# Single replacements in a minibinder against a GNAT acetyltransferase

The starting design is a 63-residue minibinder modelled against a GNAT family acetyltransferase from Actinomycetes.

Target sequence, possibly one domain of the protein: MSVDVRLHHHDADQARRIVDELVSLYLAVYPDGGEFHSEDRYRRQLGGHMQAPGWELVTATAKGELVGYAYGFPLSAQTRWWSGIQQPVPAGFTQESGTRTFALSELLVRPSWQHRGIGRALHHELLGTRAEERSTLLADPDNFVAQAAYRSWGWRKITKLQPSWNGAPLYDVLTRPGGQLRSG

Starting binder: DEDDEDDEDDKNISEEEIIEFFDWLEKKGINFDDLISGDPKKAFRRLKKKHYPKFLKERRKKQ

Folding the sequences together gives this model.
Amino acid sequence: MSVDVRLHHHDADQARRIVDELVSLYLAVYPDGGEFHSEDRYRRQLGGHMQAPGWELVTATAKGELVGYAYGFPLSAQTRWWSGIQQPVPAGFTQESGTRTFALSELLVRPSWQHRGIGRALHHELLGTRAEERSTLLADPDNFVAQAAYRSWGWRKITKLQPSWNGAPLYDVLTRPGGQLRSG
Amino acid sequence: DEDDEDDEDDKNISEEEIIEFFDWLEKKGINFDDLISGDPKKAFRRLKKKHYPKFLKERRKKQ
């Protein structure tokens, strides 16, 4: 546990009060991120995700400052999350009910606060409260550091996926069994 | 003093060896998991520069 770091849970209504702060930290983490990490793109993505019932955010604060956060949302029965799978998956793998799969969509820590275990704390705090059968995320195959961190937290690669929008990257699809609580 | 122009250094190491390197970092107690956001090329390059020579030396001893 990092020194004097407080973790707080927010639903989408509560998070609306701090969207500008969430965006500001995102831009601080990706200062040279180009169009993919632009403010406008992130605001649209975040706003769209916040529409999902069951969307949840955990923030980390230290000395009154936002130093990291993670958020995700359950996949609905009408989800398009699984569109674009590039390799075969087991029968029934992509079936969704709204309570089966939690999609971890963002996890970040302010650079000056890294190397203190805050990323792990955010991850475990967010996923430890979820009742879904499993979690999933889309990972850049070439981000070796993130891949190693996810593996150390129990994530496994299952398939590859490329979204249908123009210029979409090819991702690794990772999943993690549900029901793991904070190990504090 | 950081050298950012050699993007091909990361491609010289197999995926299997990269996984082995990170497993080794974990065994040594070196915390890298907060680096999942930000610039992944810089993060990996810095970890490699600091730790990869010792990793290779210890791996050769196991063979």

The binder's loop from Asn31 to Ser37 runs across the target, with Asp34 hydrogen bonding to a stretch of target backbone and Ile36 sitting among hydrophobic side chains. From the flanking helices, binder Ile18, Phe22 and Phe44 gather around target Phe144. All structures and effects on binding here are computed predictions, not measurements.

## Step 1: D23E

Binder Asp23, in the second helix, forms a salt bridge with target Arg151. Lengthening it to glutamate is predicted to leave binding about the same. Glu23 keeps the charge but finds no stable partner, suggesting that the bridge contributes little. The starting design remains the running best.

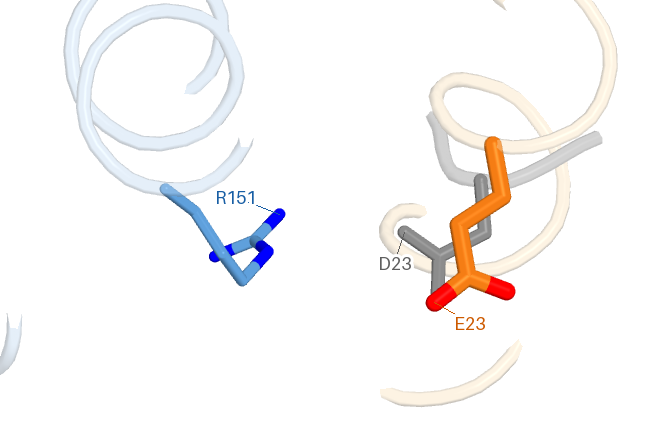
D23E beside target Arg151, with the old side chain gray, the new one orange and the target residue blue. The close-ups each come from a single predicted structure, whose polar contacts are dashed; the text goes by what most predictions agree on, which may be fewer bonds.

## Step 2: D34Y

Tyrosine replaces binder Asp34, which hydrogen bonds to the target backbone from His115 through Gly119. This is predicted to diminish binding, and the binder can no longer be placed reliably. A bulky, neutral ring probably cannot stand in for a compact carboxylate among backbone amides.

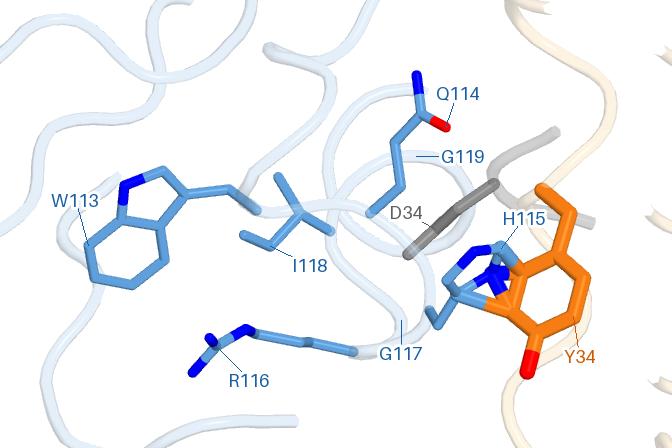
D34Y with the target segment from Trp113 to Gly119.

## Step 3: D34N

Binder Asp34 next becomes asparagine, offering the same target backbone a similar shape without the charge. Predicted binding diminishes, and the binding pose is uncertain. Since size hardly changes, the site likely depends on a negative group with two oxygens that accept hydrogen bonds.

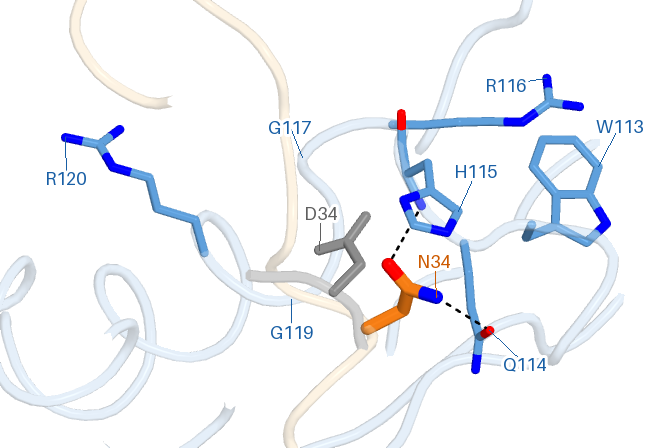
D34N near target Gln114, His115, Arg116 and Gly117.

## Step 4: F22D

Binder Phe22, in the second helix, rests against target Phe144, Val145 and Ala148. Aspartate here is predicted to diminish binding. No dependable pose emerges, plausibly because a small charged group is costly to bury against this nonpolar patch.

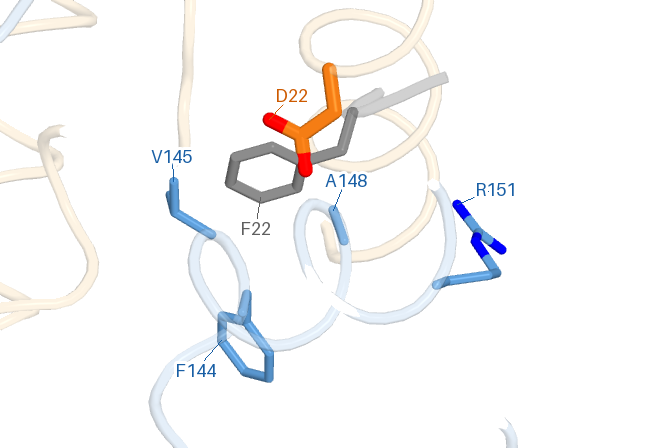
F22D facing target Phe144, Val145, Ala148 and Arg151.

## Step 5: F22P

Proline takes the place of binder Phe22 over the same hydrophobic patch. The replacement is predicted to diminish binding and leaves the binder's placement unresolved. Loss of the aromatic ring could explain both results at this position, and proline may also distort the helix.

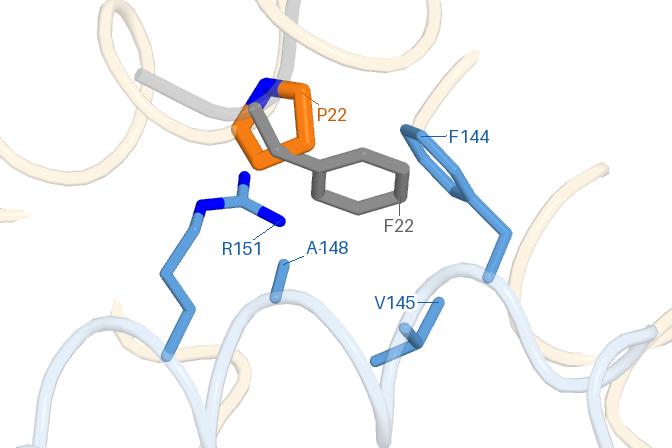
F22P alongside target Phe144, Val145, Ala148 and Arg151.

## Step 6: D23T

Binder Asp23, the partner of target Arg151, becomes neutral threonine. Predicted binding is essentially unchanged, and the replacement is not kept. Thr23 makes no lasting target contact, which supports the idea that this salt bridge is dispensable.

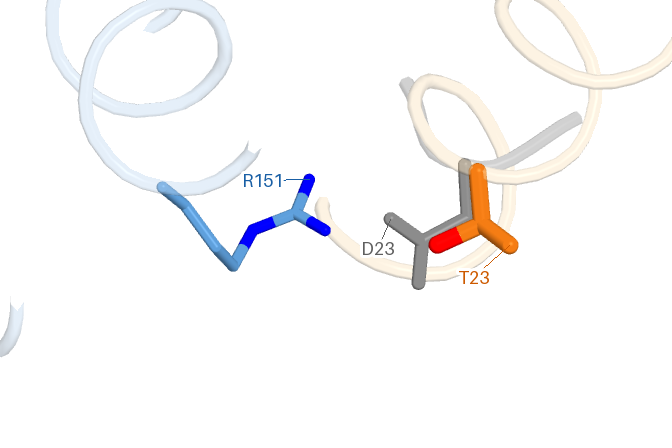
D23T next to target Arg151.

## Step 7: I18F

Binder Ile18, in the second helix, leans on target Phe144. Exchanging it for phenylalanine is predicted to diminish binding. There is no trustworthy pose to inspect, but a rigid ring may fit this space less well than a branched aliphatic chain.

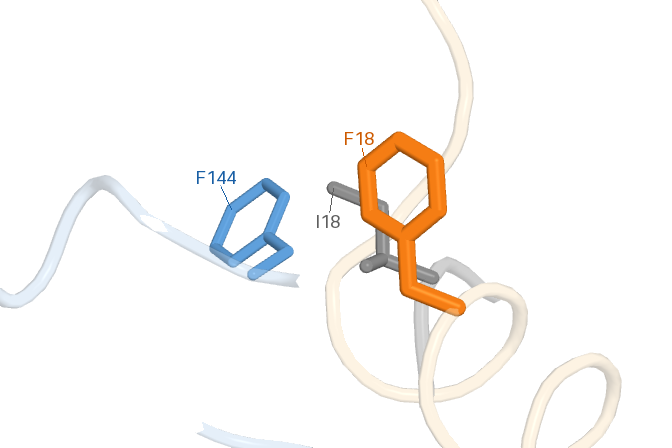
I18F beside target Phe144.

## Step 8: N31T

Threonine replaces binder Asn31, a loop residue that touches target His115 and hydrogen bonds to it through its own backbone. Binding is predicted to hold roughly level. Thr31 only grazes His115, and binder Ile19 loses contact with target Arg151, so these interactions appear secondary. Asn31 stays.

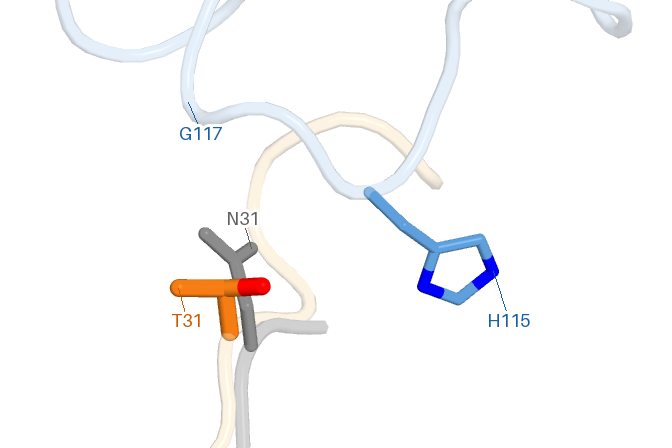
N31T with target His115 and Gly117.

## Step 9: F44I

Binder Phe44 reaches from the third helix to target Phe144. Isoleucine in its place is predicted to diminish binding. The modelled complex becomes uncertain, suggesting that hydrophobicity is not enough and that the ring's reach or flat face matters. The starting design is still the running best.

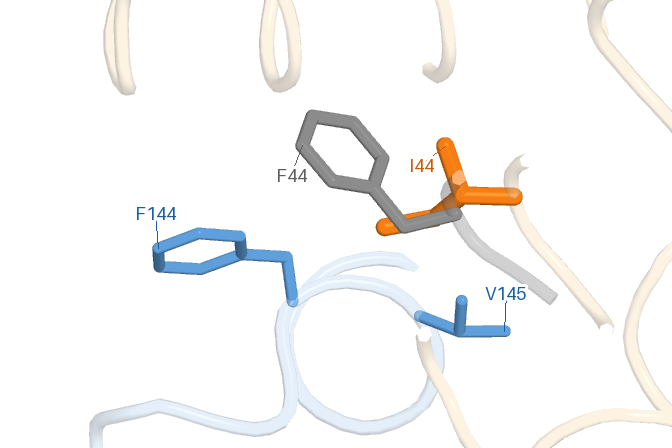
F44I near target Phe144 and Val145.

## Step 10: D33A

Alanine replaces binder Asp33, a loop residue that forms a salt bridge with target Arg120 and a hydrogen bond with target Trp153. The change is predicted to boost binding greatly and gives the new running best.

Ala33 keeps only its packing against Trp153, and binder Asn31 loses its backbone hydrogen bond to target His115. Further along, binder Ser37 gains contact with target Tyr30 and a hydrogen bond to the backbone of target Leu107, while the backbone of binder Gly38 bonds to Tyr30. A methyl group may be easier to bury beside tryptophan than a carboxylate, letting the loop settle more favorably.

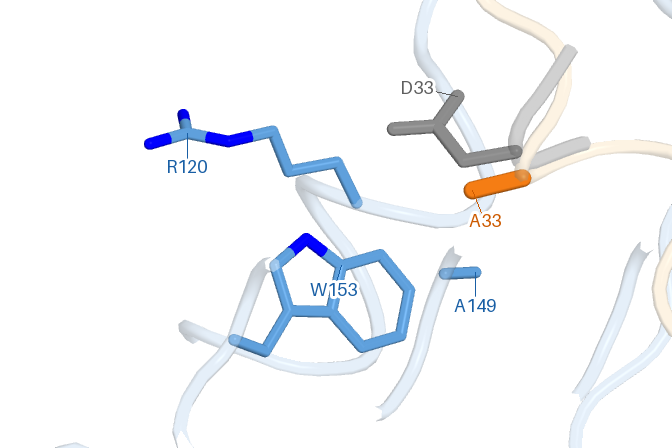
D33A among target Arg120, Ala149 and Trp153.

## Step 11: I36V

In the running best, binder Ile36 nestles among target Leu107, Ala146, Ala149, Tyr150 and Trp153. Valine, one carbon smaller, is predicted to diminish binding sharply. Val36 retains a backbone hydrogen bond to target Asn143 but no longer reaches Ala149, Tyr150 or Trp153. The pocket is probably underfilled, a loss that the returning backbone bond from binder Asn31 to target His115 does not offset.

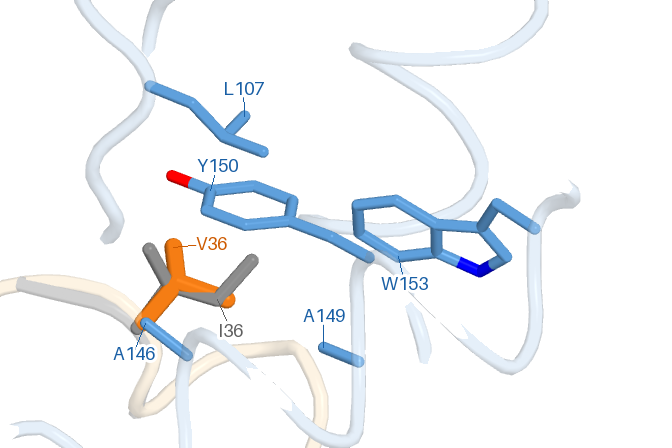
I36V surrounded by target Leu107, Ala146, Ala149, Tyr150 and Trp153.

## Step 12: D34G

Glycine removes the side chain of binder Asp34, which still bonds to the target backbone from His115 through Gly119. Predicted binding diminishes steeply, with no reliable pose. Tyrosine, asparagine and glycine differ widely in size, so the missing carboxylate is the likeliest common cause.

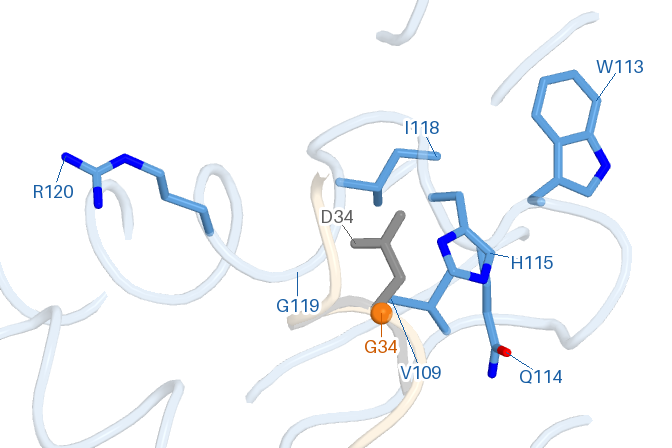
D34G near target Val109, Gln114, His115, Ile118 and Gly119.

## Step 13: S37I

Binder Ser37 touches target Tyr30 and Leu108 and hydrogen bonds to the backbone of target Leu107. Isoleucine at this loop position is predicted to diminish binding severely. The binder's placement becomes doubtful, perhaps because the hydroxyl is gone and a branched side chain crowds the target strand.

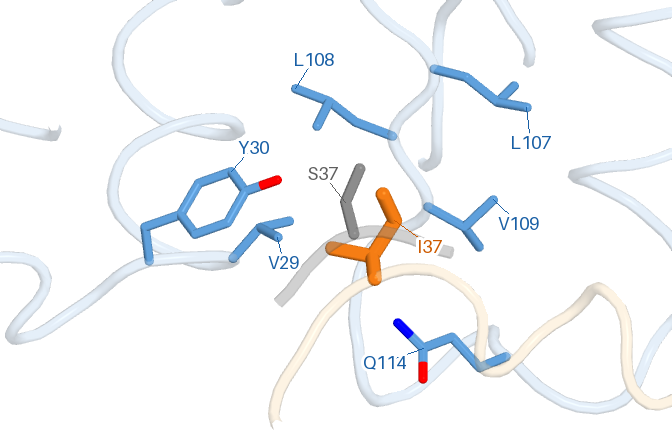
S37I with target Tyr30, Leu107, Leu108 and Val109.

## Step 14: F32Y

Binder Phe32 lies against target Val145, Ala148 and Ala149, and tyrosine adds a hydroxyl to its ring. This is predicted to boost binding substantially, and it joins D33A in the running best. Tyr32 packs against Ala148 and Ala149 without a new hydrogen bond to the target, so the contacts do not explain the gain.

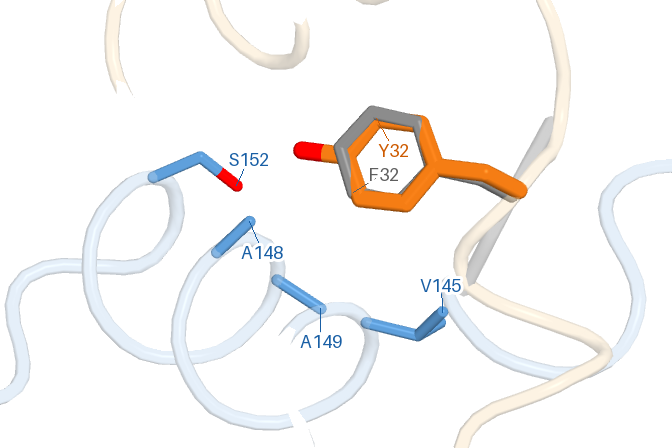
F32Y beside target Val145, Ala148, Ala149 and Ser152.

## Step 15: I36W

Tryptophan replaces binder Ile36 in the pocket between target Leu107 and the helix bearing target Tyr150. The replacement is predicted to diminish binding strongly.

Trp36 loses the Tyr150 contact and the backbone bond to target Asn143, and binder Ser37 and Gly38 lose their hydrogen bonds. Gains elsewhere, including a salt bridge from binder Glu15 to target Lys157, do not compensate. Together with valine, this suggests a pocket closely matched to isoleucine, where extra bulk displaces the loop.

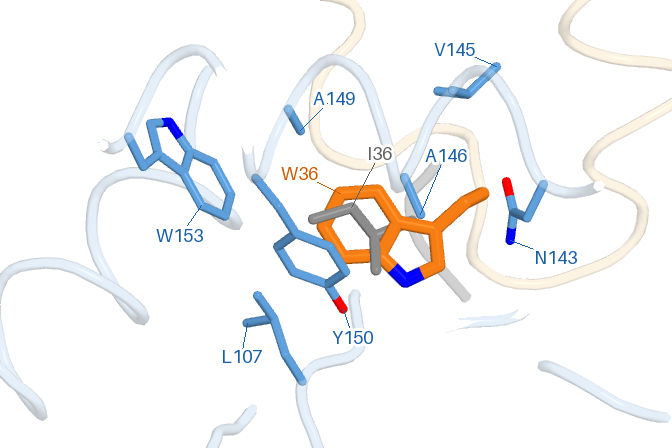
I36W among target Leu107, Asn143, Ala149, Tyr150 and Trp153.

## Step 16: I18W

Binder Ile18, still against target Phe144, becomes tryptophan. The change is predicted to diminish binding. Trp18 continues to touch Phe144, so the contacts give no clear cause, though both aromatic replacements point to a preference for a smaller, aliphatic side chain.

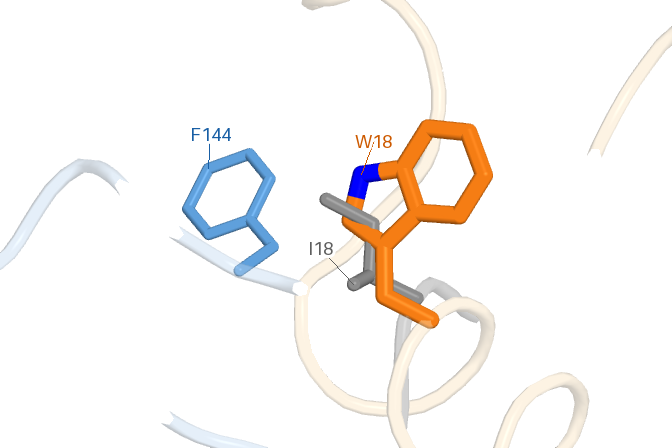
I18W next to target Phe144.

## Step 17: G38A

Alanine adds a methyl group to binder Gly38, whose backbone hydrogen bonds to target Tyr30. Binding is predicted to diminish greatly. Ala38 loses that bond and merely brushes target Gln114, while binder Ser37 loses its bond to target Leu107. The loop may need a backbone shape or a close approach that glycine allows.

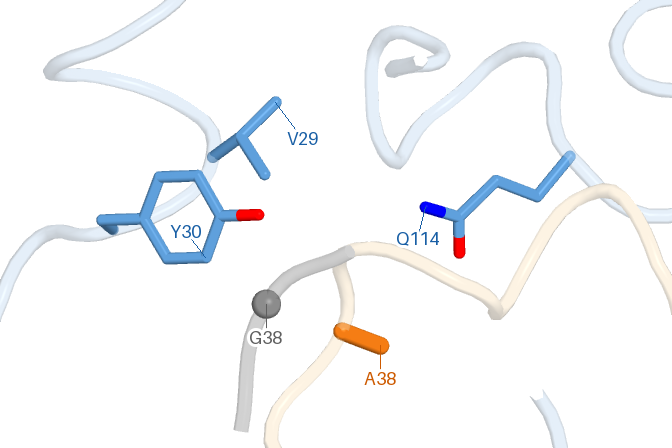
G38A with target Val29, Tyr30 and Gln114.

## The final design

The overall best carries D33A and F32Y and is predicted to bind far better than the starting design. Its interface is modelled with confidence and includes a salt bridge between binder Glu26 and target Arg120.

Final binder: DEDDEDDEDDKNISEEEIIEFFDWLEKKGINYADLISGDPKKAFRRLKKKHYPKFLKERRKKQ

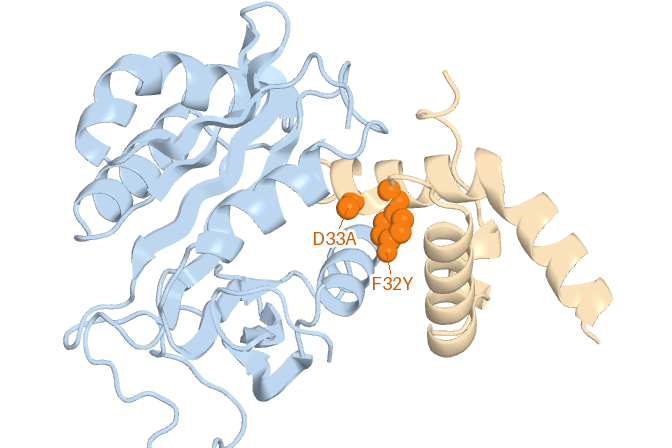
The final complex, with the target pale blue, the binder pale orange and the side chains changed by D33A and F32Y as orange spheres.

## What this target wants from a binder

The predictions favor a closely fitted loop with two anchors: a carboxylate at binder position 34 for the target backbone from His115 to Gly119, and isoleucine at 36 for the hydrophobic pocket. Around these, they favor tyrosine at 32, alanine at 33, serine at 37 and glycine at 38.

On the binder's helices, they favor isoleucine at 18 and phenylalanine at 22 and 44, all around target Phe144. Binder positions 23 and 31 tolerate the polar replacements tried, and a salt bridge is not in itself a reason to keep a residue.

The predictions argue against removing the charge at 34, shrinking or enlarging 36, adding bulk at 37 or 38, placing an aromatic ring at 18, or giving up the rings at 22 and 44.